Client: The target is phosphopantetheine adenylyltransferase from an Actinomycetota bacterium: MLKAVCPGTFDPITNGHVDVINRAAELYDEVFVGVTTKSDKNLLFDAEERIKMVEEAVGDNPKIQVKSFDSLVVKFARENGANIIIRGLRAVSDFEHEFQMAQLNKKLADEVETMFVMANARFAYLSSSAVKEIAQFSGDVSSLVPQSVELKLKSRYARAQ

The starting minibinder is: MEIELNEEEFFEVAREVLKEQSGGSESPEEILEQAEKMLEFLRKYRASAYYDPERRELILRVSPSGSSGNPLSPKPSQ

Backbone model:
């Protein structure tokens, strides 16, 4: 049985994230989507909100489980019996940083490897930060995020007015 | 059905994928520079590259170094 983890902050989850998670589920028998609760920055949504949005976004796929973690990604992988960390890469990604983190994780847990999937072109520009900026100025994010996330963004920024 | 790529094949595929992802927002020179950096990092970190023809997708793997002592560590493409 092949198990993988898809870690992230998901503040919020985007259609680009969903694409990578679904691809992981095509490649592996079980996928654990890890929502980090460890935060060093100002996030729009708290951990409970982010977990719920991820659960709703990935739906009822029996291969996918959503869990929170506040540890190193390799520890999260080990706790779930996963030997693969899957991350999406985009043209605008910092490749050096991504490869450095992959190598560091390998040094910390040499049985865990990182697999990068180059993002689909239609999601290449898509990030949680970009989504939040668009939504903050009342832009249309309906094609960029799951419907539940769109509703959460509209609600959050309506209250801030 | 991932197909493992050698460095030259990887470079050509990476250029094509990066060009598609940029959507024309980056010059050919910028795409080339990014592909060269990816190849450099693939070598530095000893990553393997694979192509998935069904999804038209480049996949990179940073496998365990061999600190486990097992060169036969699982290779999903096998």
């Amino acid at each position: 049985m092949l198990k993988a983890v898809c870690p992230g902050t998901f503040d919020p989850i985007t259609n680009g994230h969903v694409d990578v998670i679904n691809r992981a589920a095509e490649l592996y028998d079980e996928v654990f989507v890890g929502v980090t609760t460890k935060s060093d920055k100002n996030l729009l949504f708290d951990a409970e909100e982010r977990i719920k949005m991820v659960e709703e976004a990935v739906g009822d796929n029996p291969k996918i489980q959503v869990k929170s973690f506040d540890s190193l990604v390799v520890k999260f992988a080990r706790e779930n019996g996963a030997n693969i960390i899957i991350r999406g890469l985009r043209a605008v990604s910092d490749f050096e940083h991504e490869f450095q983190m992959a190598q560091l994780n390998k040094k910390l847990a040499d049985e865990v490897e990182t697999m990068f999937v180059m993002a689909n072109a239609r999601f290449a520009y898509l990030s949680s930060s970009a989504v939040k900026e668009i939504a903050q100025f009342s832009g249309d994010v309906s094609s960029l995020v799951p419907q539940s996330v769109e509703l959460k963004l509209k609600s959050r920024y309506a209250r801030a007015q | 059905m991932e197909i493992e790529l050698n460095e030259e094949e990887f470079f050509e595929v990476a250029r094509e994928v990066l060009k598609e992802q940029s959507g024309g927002s980056e010059s050919p020179e910028e795409i080339l520079e990014q592909a060269e950096k990816m190849l450099e990092f693939l070598r530095k970190y000893r990553a393997s590259a694979y192509y998935d023809p069904e999804r038209r997708e480049l996949i990179l793997r940073v496998s365990p170094s061999g600190s486990s002592g097992n060169p036969l560590s699982p290779k999903p493409s096998q």

Consultant: Every structure and binding effect here is computed, not measured.

Client: What does E57K do? The binder's E57 forms a salt bridge with target R23 and touches V117.

Consultant: Predicted binding is weaker, and no reliable pose emerges. Lysine probably turns attraction to R23 into repulsion.

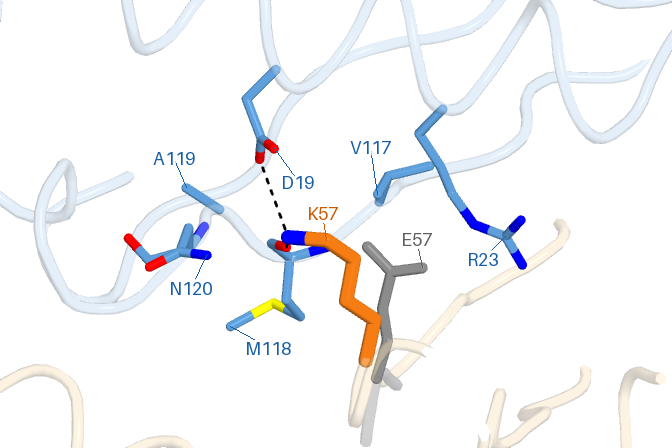
E57K near target R23 and V117, with the old side chain gray, the new one orange and target residues blue. Dashes in these pictures mark polar contacts in a single prediction; the text goes by what most predictions agree on, which may be fewer bonds.

Client: And R55D? R55 pairs with target E26 but lies against the similarly charged R23.

Consultant: It ranks worse, with its placement uncertain. Losing the bridge and facing E26 with a short acid may be responsible.

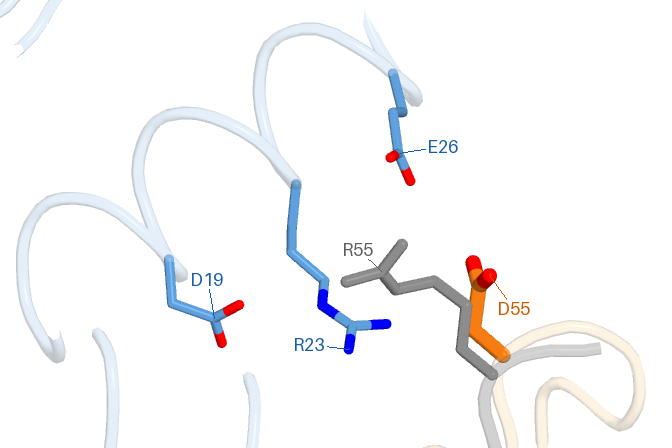
R55D beside target D19, R23 and E26.

Client: What about F41W/R55H/L58P? Helix residue F41 touches target F95, E96 and F99, R55 pairs with E26, and strand residue L58 makes a backbone hydrogen bond with M118.

Consultant: Computed binding goes down, leaving no trustworthy pose. Proline lacks an amide hydrogen and could disrupt strand pairing, but the changes aren't separated.

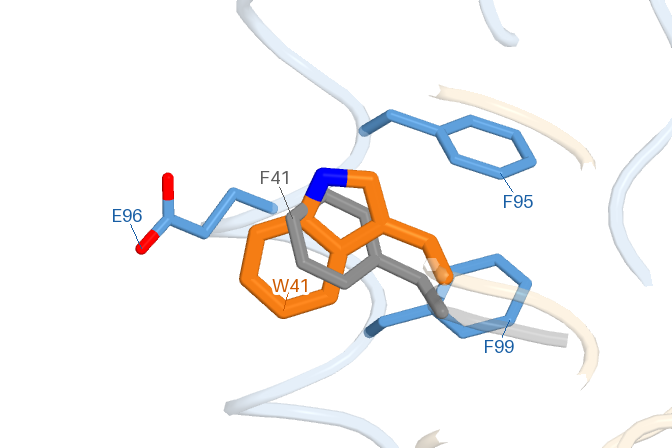
F41W with target F95, E96 and F99.

Client: S65Y changes a loop residue with no steady target contact. What happens?

Consultant: The ranking holds about level. Tyrosine only grazes target D110, while binder L72 meets M115, apparently adding little.

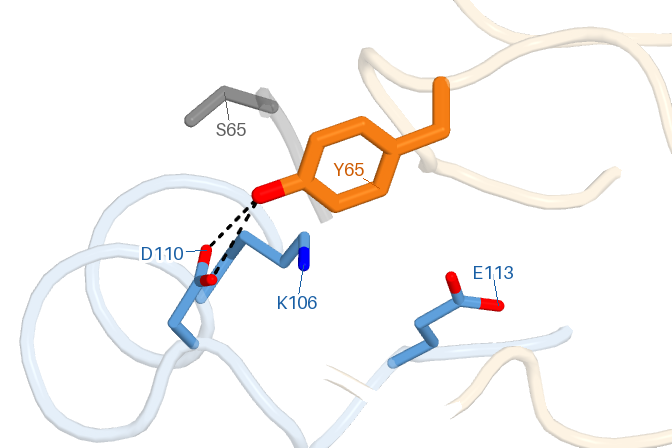
S65Y near target K106, D110 and E113, with the old binder overlaid on the new pose.

Client: How about R55E/E57D/R61H? Those binder residues form salt bridges with target E26, R23 and E113, respectively.

Consultant: Predicted binding is about the same, though the pose shifts. D57 still pairs with R23, H61 hydrogen-bonds to E113, and E55 sits near the like-charged E26. Binder P71 and L72 replace I59 against target M115. Gains and losses may cancel, so an acid at 55 is tolerable in this combination.

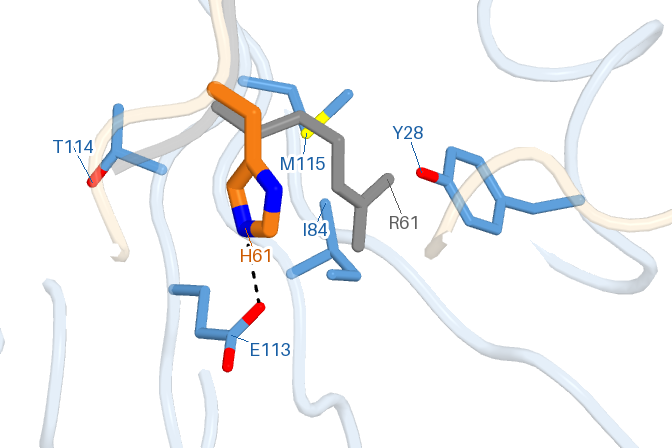
R61H near target E113, T114 and M115.

Client: And S67Y, at a loop position with no lasting hold on the target?

Consultant: It ranks much the same. The tyrosine finds no stable partner either.

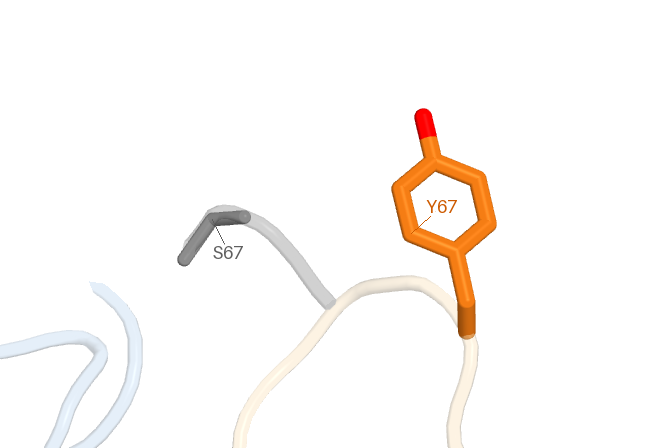
S67Y with the old binder overlaid on the new pose and no target residue close enough to draw.

Client: What does F41H do to that ring resting on target F95, E96 and F99?

Consultant: Computed binding hardly moves. Histidine keeps E96 and F99, loses F95 and hydrogen-bonds to E96, plausibly an even trade.

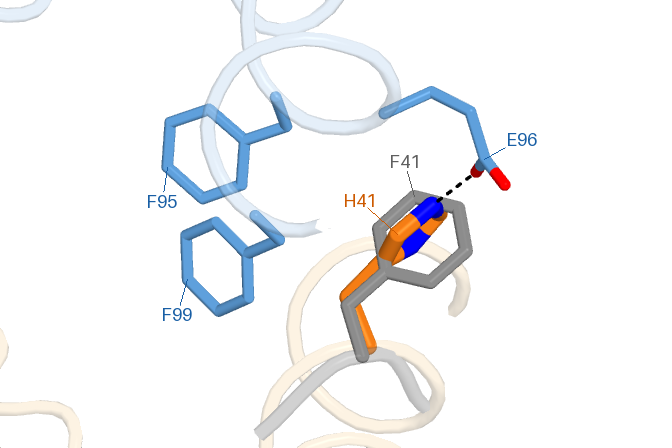
F41H against target F95, E96 and F99.

Client: E57F replaces the acid touching target R23 and V117. How does it fare?

Consultant: The ranking is essentially unchanged. The ring lies against R23, and binder R61 loses its bridge to E113. Position 57 apparently can do without a salt bridge, so lysine's problem was probably its charge.

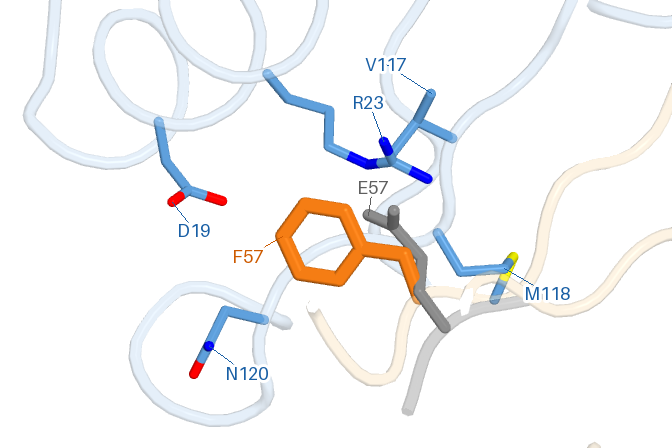
E57F near target R23 and V117.

Client: What about Q21R/Y45V/R55E? Q21 touches target A124, Y45 covers F99, Q100 and Q103, and R55 pairs with E26.

Consultant: This mutant ranks worse and has no dependable pose. Valine probably cannot cover the tyrosine's patch, though no single change can be blamed. The starting sequence remains the best design so far.

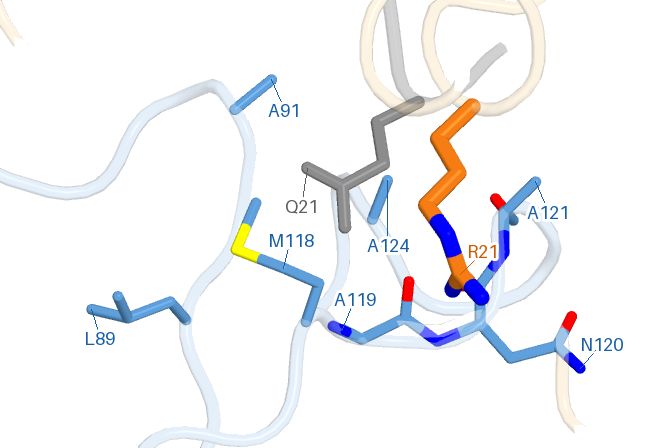
Q21R near target M118, A119 and A124, with the mutant overlaid on the earlier design's pose.

Client: And V62I? V62 touches target F99, A102 and F116, and its backbone bonds to T114.

Consultant: Predicted binding is stronger, so V62I is carried forward. Isoleucine keeps all but the F116 contact. Binder S63 gains a hydrogen bond to target E113, and S65 a backbone bond to D110. The larger side chain may seat the adjoining loop better.

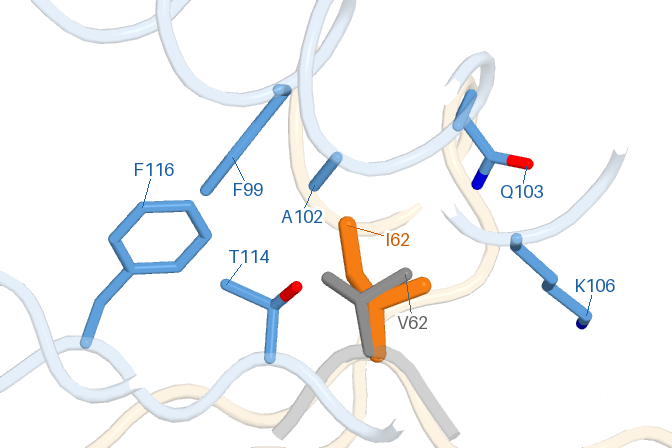
V62I among target F99, A102, T114 and F116.

Client: What happens on adding P76S? That tail proline has no consistent target contact.

Consultant: Computed binding goes up, and the change stays. Serine has no steady partner either, although binder Q34 now meets target V92 and L60 meets F95. The contacts don't explain this distant effect.

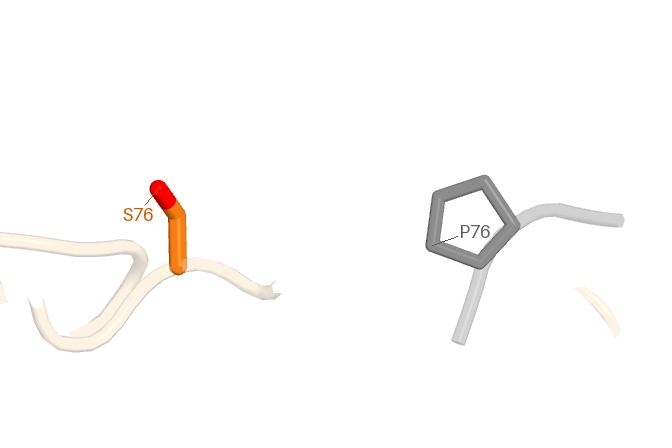
P76S with the old binder overlaid on the new pose and no target residue within drawing range.

Client: And L60F? L60 sits against target F95, F99 and F116, pairing with the backbone of F116.

Consultant: It ranks better and becomes the best design so far. Phenylalanine keeps those contacts and also reaches target L89 and M118, probably filling this hydrophobic pocket more completely.

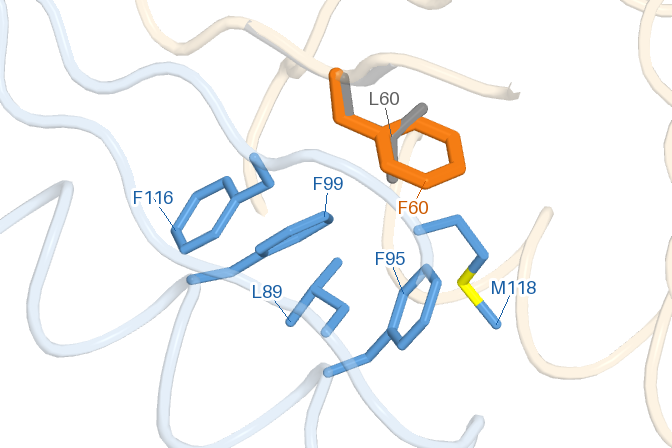
L60F among target L89, F95, F99, F116 and M118.

Client: P64 lies against target D110, E111 and E113. What does P64K do?

Consultant: Predicted binding is weaker. Lysine touches only D110, and hydrogen bonds from binder S63 to E113 and S65 to D110 disappear. Binder R55 gains a bridge to D19 and I62 reaches F116, without making up the loss. Proline's loop shaping may matter more than complementary charge.

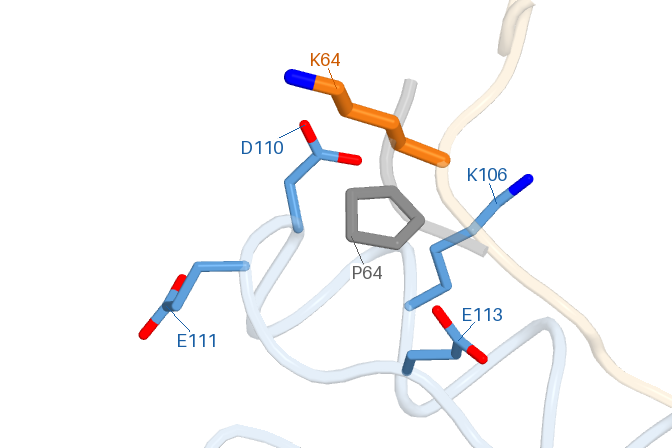
P64K near target D110, E111 and E113.

Client: How about S63T? S63 hydrogen-bonds to target E113 and has a backbone bond to K106.

Consultant: Computed binding goes down. Threonine keeps the K106 bond and still touches E113, but that hydrogen bond is gone. Its extra methyl may misdirect the hydroxyl.

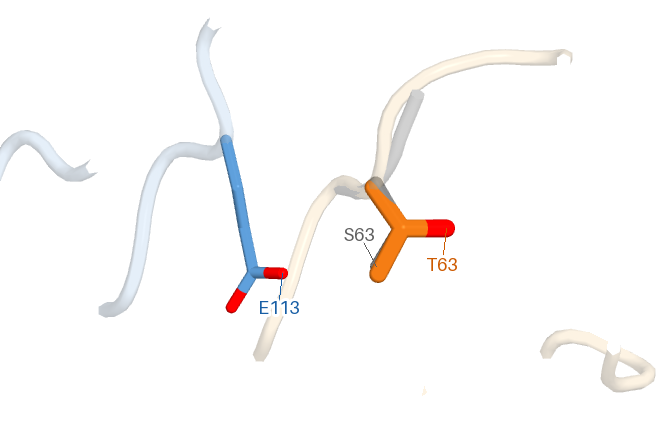
S63T beside target E113.

Client: What about F11L/Q21R/R55H? F11 has no regular target contact, Q21 touches A124 and bonds to the backbone of A119, and R55 sits by R23 and E26.

Consultant: This mutant ranks better, and all its changes are kept. R21 adds a hydrogen bond to the backbone of target R90 and contacts with M118 and A121. H55 hydrogen-bonds to E26, while L11 stays unengaged. Arginine's reach and less repulsion from R23 may both help, but neither is isolated. Q21R and R55H each appeared in a weaker-ranked mutant, so their companions seem to matter.

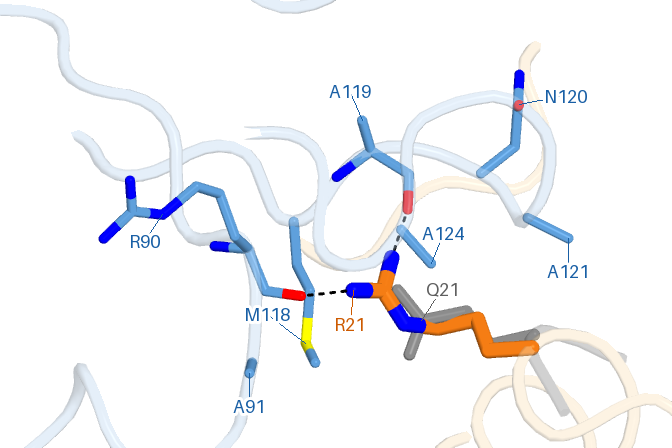
Q21R near target R90, M118, A119, A121 and A124.

Client: What does P64K do in this background, where P64 touches target E111 and E113?

Consultant: Again it ranks worse. Lysine touches D110 and E111 but leaves E113, and binder R61 loses its packing there too. That fits a structural role for proline.

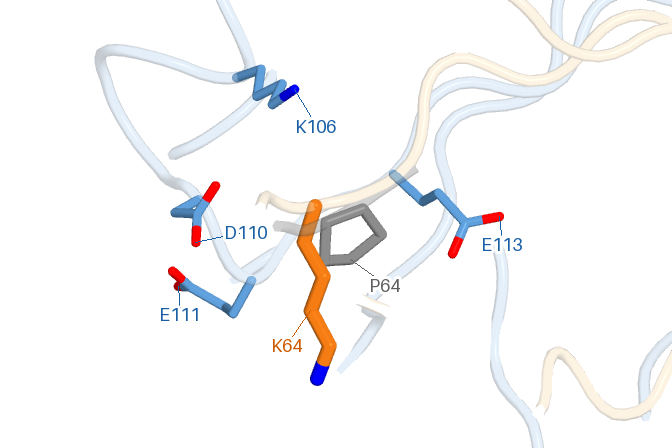
P64K in the updated binder, near target D110, E111 and E113.

Client: And P64L, replacing that same proline beside target E111 and E113?

Consultant: Predicted binding is far weaker. Leucine makes no steady contact. The backbone bonds of binder S63 to K106 and S65 to D110 vanish, as does R61's contact with M115, although I62 reaches F116. Hydrophobic bulk apparently cannot replace proline's backbone constraint.

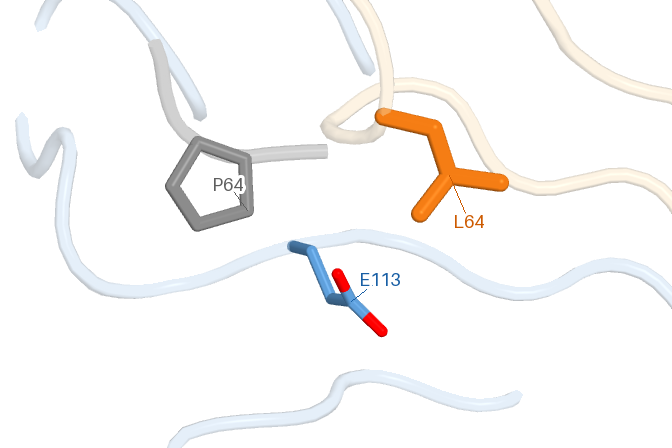
P64L near target E113, with the old binder overlaid on the new pose.

Client: Which design is best overall?

Consultant: The one carrying F11L/Q21R/R55H/L60F/V62I/P76S, which ranks far better than the start and has a confidently predicted interface: MEIELNEEEFLEVAREVLKERSGGSESPEEILEQAEKMLEFLRKYRASAYYDPEHRELIFRISPSGSSGNPLSPKSSQ

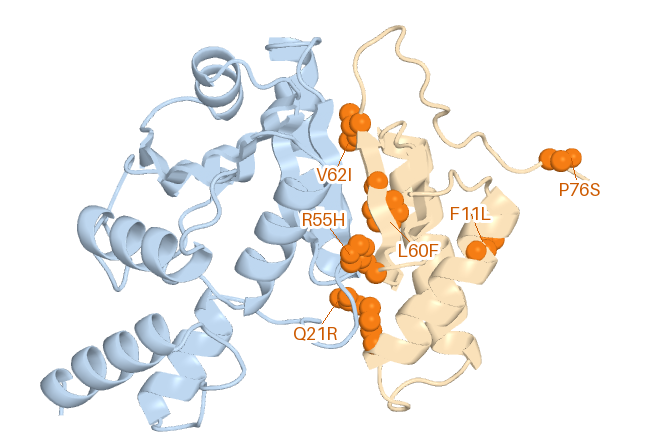
The final complex, with the target pale blue, the binder pale orange and side chains differing from the start as orange spheres.

Client: What does this target want from a binder?

Consultant: The predictions favor a strand whose backbone at binder 58, 60 and 62 pairs with target M118, F116 and T114. They favor an aromatic ring at 60 and isoleucine at 62 on the hydrophobic surface around target F99, with helix residues M38, F41 and Y45 alongside. Histidine also serves at 41.

In the following loop, they favor serine at 63 for bonding to target E113 and proline at 64, probably for shape. Arginine at 21 and histidine at 55 suit the target's backbone around A119 and its E26, respectively, though their support comes only as part of a combination.

They disfavor lysine at binder 57 beside target R23, aspartate alone at 55, threonine at 63, and lysine or leucine at 64. Proline in the pairing strand and a small residue at 45 are suspect but untested alone, while tyrosine at 65 or 67 brings no predicted gain.